# Engineering an antibody Fv against an archaeal glycosyltransferase 2-like protein

The target is a glycosyltransferase 2-like domain-containing protein from Candidatus Altarchaeales.

Target sequence: MDKKISIIIPAYNEEKYIETTLSKLKEIKNREYENLEILVVENGSTDMTYEISKRYADADKNFKAFHLGKASAAIATNFGAKQATGEILMDTYTF

Starting Fv: VH: EVQLQQSGPDLVKPGASVKISCKTSGYTYKFTTFHWVKQSHGKSLEWIGGILLILDKISYNQKFKDKATMTVDKSSSTGYMELRSLTSEDSAVYYCTRADLSKYLTIGFDYWGQGTLVTVSS VL: DIQMTQTTSSLSASLGDRVTITCSASQGIYKNLNWYQQKPDGTVKLLIYYASKLQSGVPSRFSGSGSGTDYSLTISNLEPEDIATYYCQQSASRPYTFGGGTKLEIK

The predicted pose of the binder on its target:
């Protein structure tokens, strides 16, 4: 009944912030909107951004983590859109 | 029906502040973003910033981060923008708008307020 | 910042004409391109999103196309209510940016 929403998170050197974002989305998925897919698309980080994101993806099938090497935020967003299975897409980078 | 209703026009003195409101109705806002746009007389539109309501994430156009402060009162479904230290360059029409992320692949501003004219006196 | 350019600032056409308005981006925006109509009274409406998708309630005489850096809006049968200024806007990267606008007048 609820449409599937895919949240695409392009990420570059976000190790200090990414876990806060992912834990908030996990809470929202569990309490407010169950049909939620989260895709982190890491694009060339030199910090722990990908490893943190992968930990969430390994723990919950609704979370996915990708790494692209150096790419623009737009390329990372479009990559996430191609991987997304949701009917509706939401891009957090444009914030 | 989706509506964004803005506060009326303001005539303000240089150096003062103004706070513009935008009351929204007719939709569930959980998966929406809320935005402000400036249009100086005879000129194009400039994105000031937006709020991603699901995460309470605020994003400013760097040009406006020292000029504008955006807030939302979720209980009244009303967004606010305060412009500070006003100069004649701040005289413009200011629009609120939204994007319903449950309907779009990208951020498209599908409903707009009627605009609020701010005039900074000389 | 991604610059959006509408090289034609003003355009005159006759009723019934087919009109094309163009917009270019300073870098690829991957179809993250929207078109807006601003009426003379200041009313703004979304016409086209994601380069080519027609917004609900918009007449089918409006269509959009393009990819990469080059995009266009076409009005296939110009009507009097189409007197307005048309803006393109990219949503690929913050800050979101608008073209300078193309003012359409009926001659």

The site spans helical residues such as Leu25, Ala74 and Thr77, strand residues including Ile88 to Asp91, and the terminal loop from Thr92 to Phe95. Antibody residues are labeled VH or VL, and unlabeled residues belong to the target. Numbering is sequential along each chain.

All structures and binding outcomes here are computed rather than measured. Each candidate is built from and compared with the template, the best design so far. The starting Fv has no reliably predicted binding mode.

## 1. VH I107R

In simulations of the complex, the VH I107R candidate is predicted to bind more favorably than the template. A defined complex emerges, with VH Arg107 in CDR-H3 forming a salt bridge to Asp91. Isoleucine offers no charge to pair with this carboxylate, so arginine plausibly supplies an anchor. This candidate becomes the template.

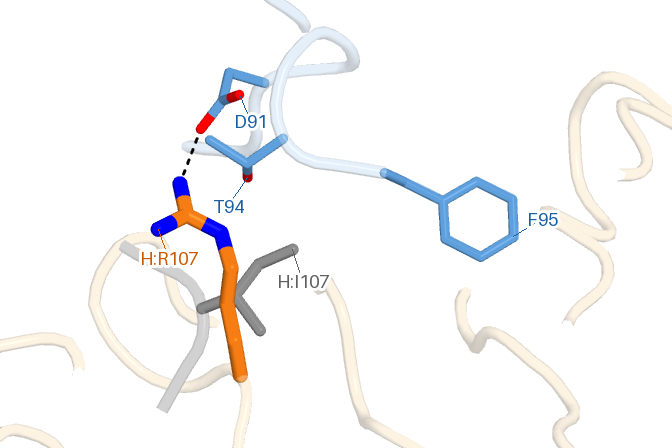
VH I107R near Asp91, Thr94 and Phe95, with the old side chain gray, the new one orange and target residues blue. The close-ups each come from a single predicted structure, whose polar contacts are dashed; the description keeps to bonds found in a majority of the models.

## 2. VH R107V

The VH R107V mutation seems to hurt predicted binding. Short, uncharged valine cannot keep the Asp91 salt bridge, and the Fv's placement becomes uncertain again. The template keeps arginine.

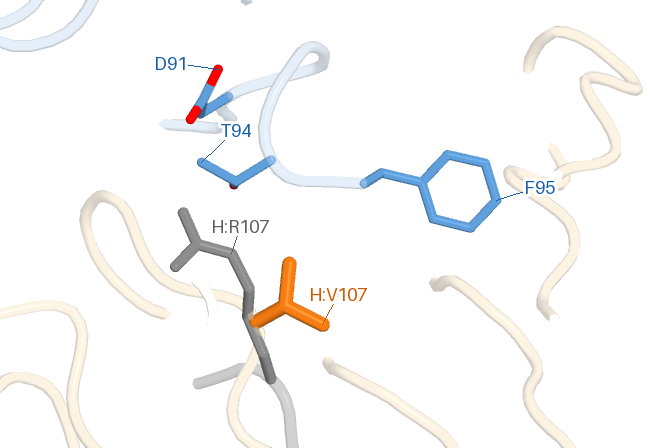
VH R107V near Asp91, Thr94 and Phe95.

## 3. VH H35I + S102G + R107K

With VH H35I + S102G + R107K, interaction with the target is predicted to be essentially unaffected. VH Ile35 rests against Phe95 as histidine did. VH Gly102 forms a main-chain hydrogen bond with Leu89, which serine only grazed, while VH Lys107 loses the salt bridge.

New contacts from VH Lys30, VH Leu52 and VH Ser59 may offset that loss, so lysine is not established as a substitute for arginine. The template stands.

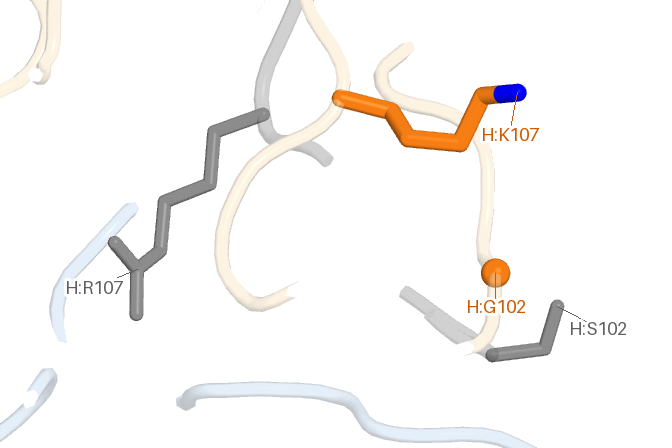
VH S102G + R107K, with the old binder superimposed on the new pose.

## 4. VH G50N + L55R + L101I

Consider VH G50N + L55R + L101I. Predicted affinity is greatly lowered, and no reliable complex emerges. In the template, VH Gly50 brushes Phe95, VH Leu55 lies against Thr21 and Leu25, and VH Leu101 meets Met90. Placing a charge beside Leu25 could be costly, but the three effects cannot be separated. None of these mutations is kept.

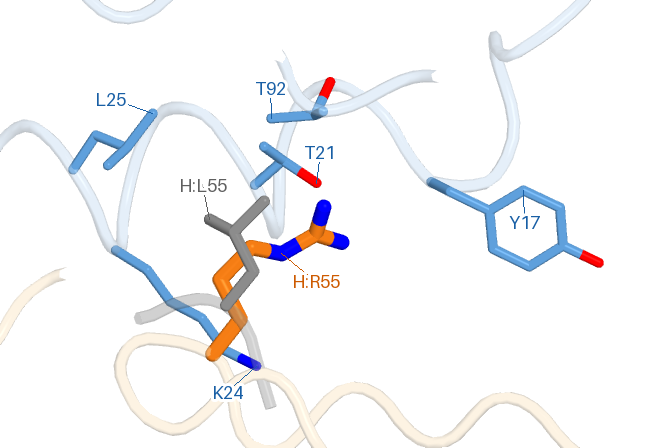
VH L55R superimposed on the template's pose, near Thr21, Lys24 and Leu25.

## 5. VH T106S + G108S + VL N32F

In simulations, the VH T106S + G108S + VL N32F candidate is predicted to bind more favorably than the template. VL Phe32 in CDR-L1 covers Ala74, whereas asparagine made no lasting contact. Alanine's small side chain leaves room for a ring to approach the helix.

Neither mutated VH position engages the target steadily, before or after. However, VH Arg107 gains a hydrogen bond to Thr77, and VL Arg94 gains packing and a backbone hydrogen bond with Tyr93. The ring is the most direct explanation, although the serines may adjust CDR-H3. All three mutations enter the template.

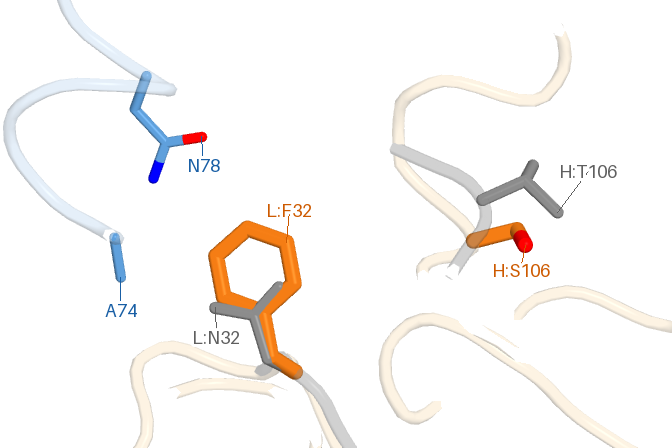
VL N32F and VH T106S with Ala74 and Asn78, the old binder superimposed on the new pose.

## 6. VH R107Y

The VH R107Y mutation appears to weaken modeled binding. Tyrosine preserves packing with Tyr93 but gives up the Asp91 salt bridge and Thr77 hydrogen bond. VL Arg94 also loses its backbone bond to Tyr93. Aromatic bulk seems a poor replacement for these polar interactions, and the template is retained.

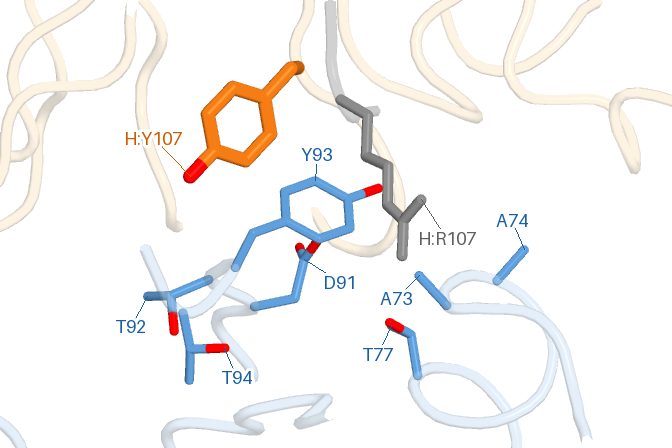
VH R107Y near Thr77, Asp91 and Tyr93.

## 7. VH R107I

With VH R107I, interaction is predicted to be strongly disfavored. The restored isoleucine merely skims Thr94, and arginine's bonds to Thr77 and Asp91 disappear. A new main-chain bond between VH Ser102 and Leu89 evidently does not compensate. Arginine stays.

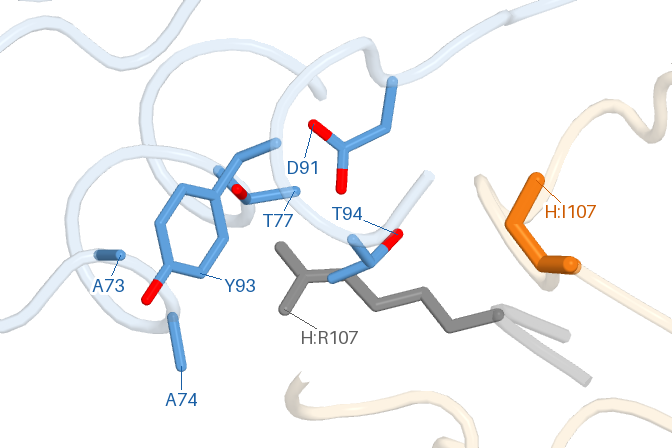
VH R107I near Thr77, Asp91 and Thr94.

## 8. VH G50P + L52F + Y104M

Consider VH G50P + L52F + Y104M. Computed affinity falls sharply, and the binding mode becomes uncertain. In the template, VH Leu52 sits against Thr92 and Phe95, while VH Tyr104 contacts Ala81 and Leu89 and hydrogen-bonds to the Thr77 backbone. Methionine lacks tyrosine's hydroxyl, and proline or phenylalanine could distort CDR-H2 near Phe95. Any of these may contribute, and the template is unchanged.

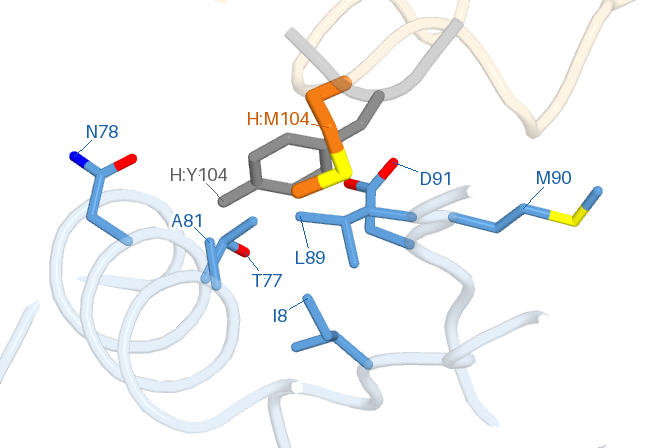
VH Y104M near Thr77, Ala81 and Leu89.

## 9. VL A92S

In simulations, the VL A92S candidate is predicted to bind about as favorably as the template. Both side chains only brush Ala74 and Tyr93, so this CDR-L3 position seems peripheral. VL Arg94 loses its Tyr93 contacts without evident cost. The mutation is not carried forward.

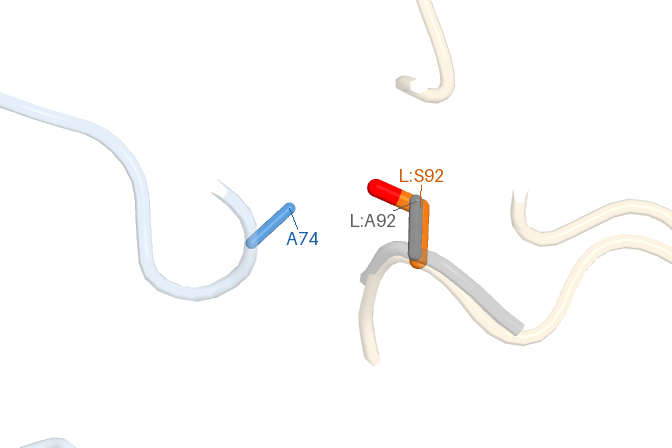
VL A92S near Ala74.

## 10. VH K30N + L55M + Y104N

The VH K30N + L55M + Y104N combination seems to hurt predicted binding. VH Asn30 loses lysine's salt bridge to Glu32, and VH Met55 contacts Thr21 instead of Lys24 and Leu25. VH Asn104 scarcely reaches Leu89, surrendering tyrosine's packing and hydrogen bond. Lost charge pairing and lost nonpolar contact are both plausible causes. The template stands.

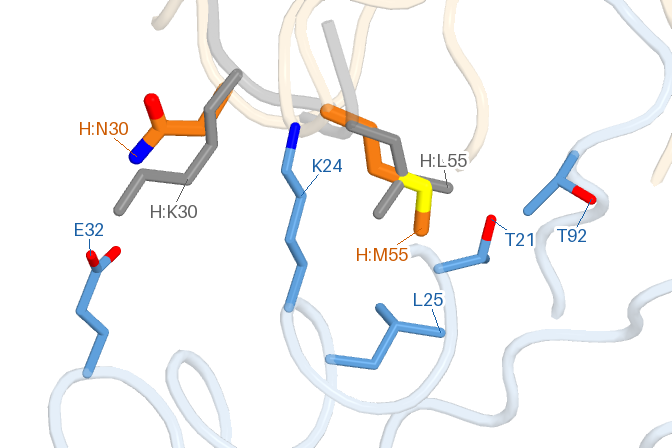
VH L55M and VH K30N with Thr21, Lys24, Leu25 and Glu32.

## 11. VH G50L + Y104L + R107F

With VH G50L + Y104L + R107F, interaction is expected to be strongly disfavored. Each new side chain finds partners: VH Leu50 meets Phe95, VH Leu104 lies along Leu89 to Asp91, and VH Phe107 meets Thr92 and Tyr93. Yet the hydrogen bonds to Thr77 and the Asp91 salt bridge vanish, suggesting that nonpolar contact cannot satisfy this polar patch. The candidate is set aside.

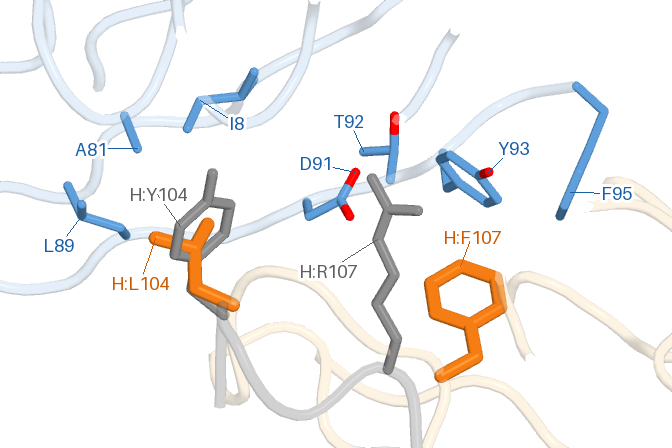
VH Y104L + R107F near Leu89, Asp91, Thr92 and Tyr93.

## 12. VH L55F + R107S + VL S93D

Consider VH L55F + R107S + VL S93D. Relative to the template, predicted affinity is lowered. VH Phe55 keeps leucine's helix contacts and adds Thr21, while VL Asp93 grazes Tyr93 as serine did. VH Ser107 loses the bonds to Thr77 and Asp91, which is the likeliest cause, though not an isolated one. The template is retained.

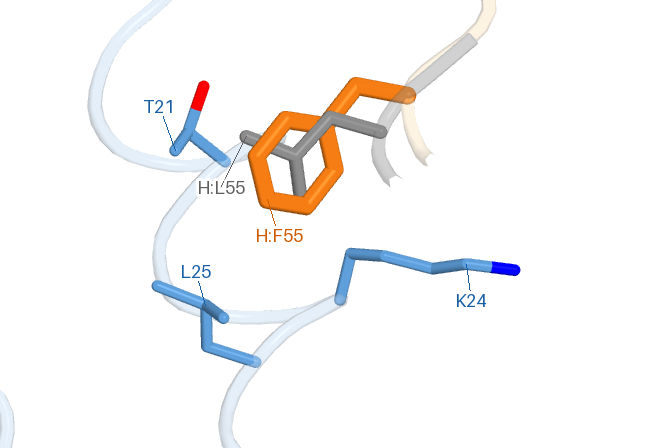
VH L55F near Thr21, Lys24 and Leu25.

## 13. VH L55Q

In simulations, the VH L55Q candidate is predicted to bind far less favorably than the template. Leucine in CDR-H2 nestles against Lys24 and Leu25, whereas glutamine yields no dependable complex. Leu25 and the hydrocarbon stem of Lys24 probably need a nonpolar partner. Consistent with this, the methionine and phenylalanine candidates keep a defined binding mode, while the arginine candidate does not. Leucine stays.

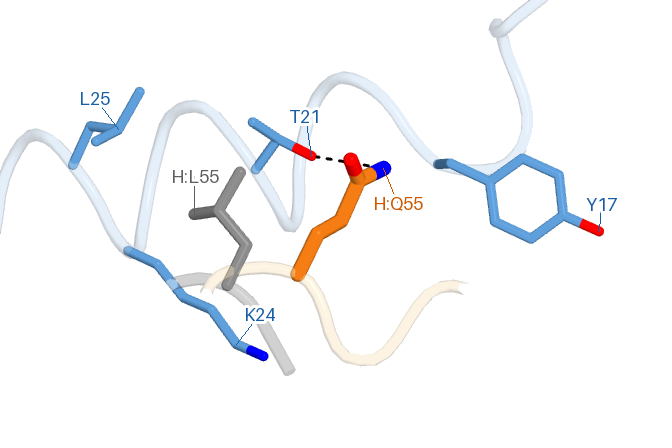
VH L55Q near Tyr17, Thr21, Lys24 and Leu25.

## 14. VH A99P + VL R94M + Y96F

The VH A99P + VL R94M + Y96F combination seems to help predicted binding greatly. In CDR-L3, VL Met94 retains arginine's packing against Tyr93 and Phe95, and VL Phe96 lies against Tyr93 rather than Thr94. Both positions relinquish hydrogen bonds to the terminal loop, whose aromatic rings may prefer nonpolar neighbors.

VH Pro99, like alanine, makes no lasting contact but could stiffen CDR-H3. Elsewhere, VH Ile54 gains contact with Leu25, VH Lys57 hydrogen-bonds to Thr21, and VH Arg107 adds packing against Asp91. No single mutation can take the credit, and all three enter the template.

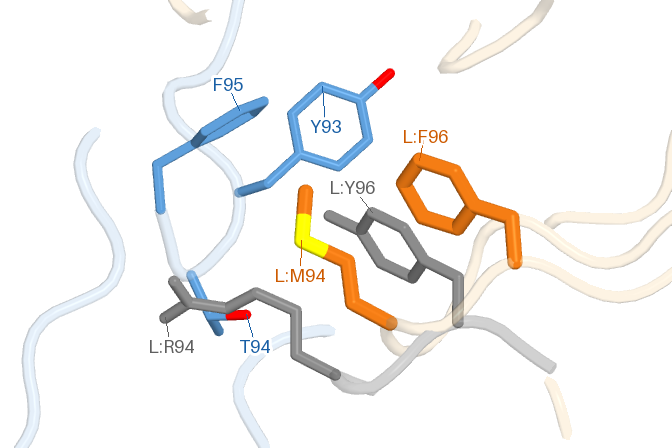
VL R94M + Y96F near Tyr93, Thr94 and Phe95.

## 15. VH F31Y

With VH F31Y, interaction is predicted to be disfavored. VH Phe31 in CDR-H1 fits among Ile5, Ile7, Tyr33 and Met90. Tyrosine keeps only Ile5 and Tyr33, and VH Leu105 loses contact with Thr77. The added hydroxyl probably suits this hydrophobic patch poorly, and the template keeps phenylalanine.

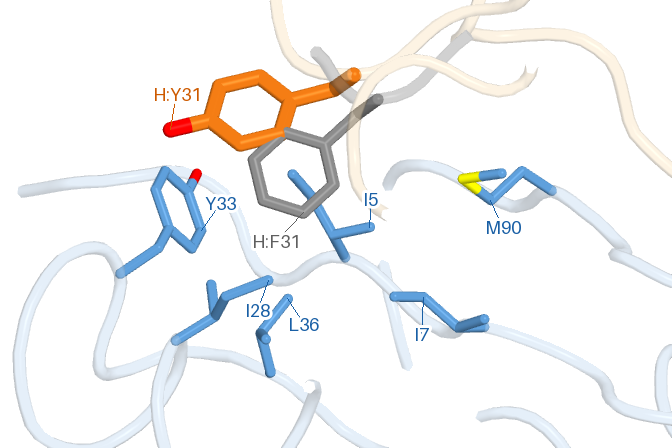
VH F31Y near Ile5, Ile7, Tyr33 and Met90.

## 16. VH K57P

Consider VH K57P. Modeled affinity is greatly lowered. Lysine's hydrogen bond to Thr21 and packing against Phe95 give way to a glancing contact with Lys24. The VH Lys30 salt bridge also disappears, as do contacts from VH Phe31 to Ile7 and VH Leu52 to Thr92. Proline's constrained backbone may shift the fit well beyond its own position. The mutation is discarded.

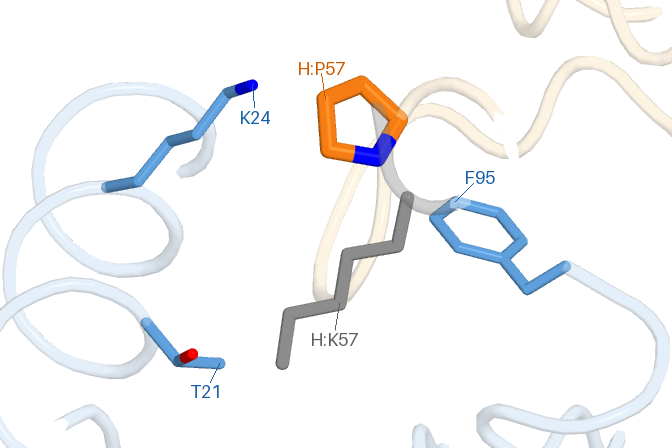
VH K57P near Thr21, Lys24 and Phe95.

## The final design and what the target favors

Candidate 14 is the best design, with a confidently modeled interface and far better predicted binding than the starting Fv. It carries VH A99P + T106S + I107R + G108S and VL N32F + R94M + Y96F.

Final Fv: VH: EVQLQQSGPDLVKPGASVKISCKTSGYTYKFTTFHWVKQSHGKSLEWIGGILLILDKISYNQKFKDKATMTVDKSSSTGYMELRSLTSEDSAVYYCTRPDLSKYLSRSFDYWGQGTLVTVSS VL: DIQMTQTTSSLSASLGDRVTITCSASQGIYKFLNWYQQKPDGTVKLLIYYASKLQSGVPSRFSGSGSGTDYSLTISNLEPEDIATYYCQQSASMPFTFGGGTKLEIK

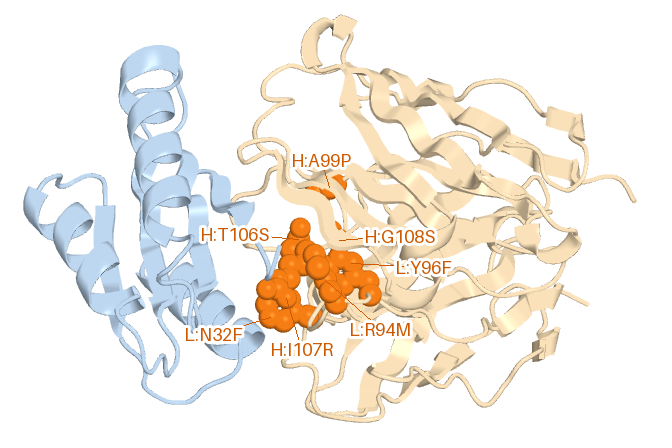
The final complex, with the target pale blue, the binder pale orange and side chains that differ from the start as orange spheres.

The predictions favor a charged anchor amid nonpolar packing. Single mutations support VH Arg107 against Asp91 and Thr77, VH Leu55 against Lys24 and Leu25, and VH Phe31 in the patch around Ile7. Combined mutations suggest, less directly, VL Phe32 over Ala74, VL Met94 and VL Phe96 beside Tyr93, VH Tyr104 near Ala81, and VH Lys30 opposite Glu32.

The predictions disfavor uncharged residues at VH 107, polar residues at VH 55, a ring hydroxyl at VH 31 and proline at VH 57. They also lean toward keeping VH Gly50: every candidate that replaces it fares far worse, although each carries other mutations too.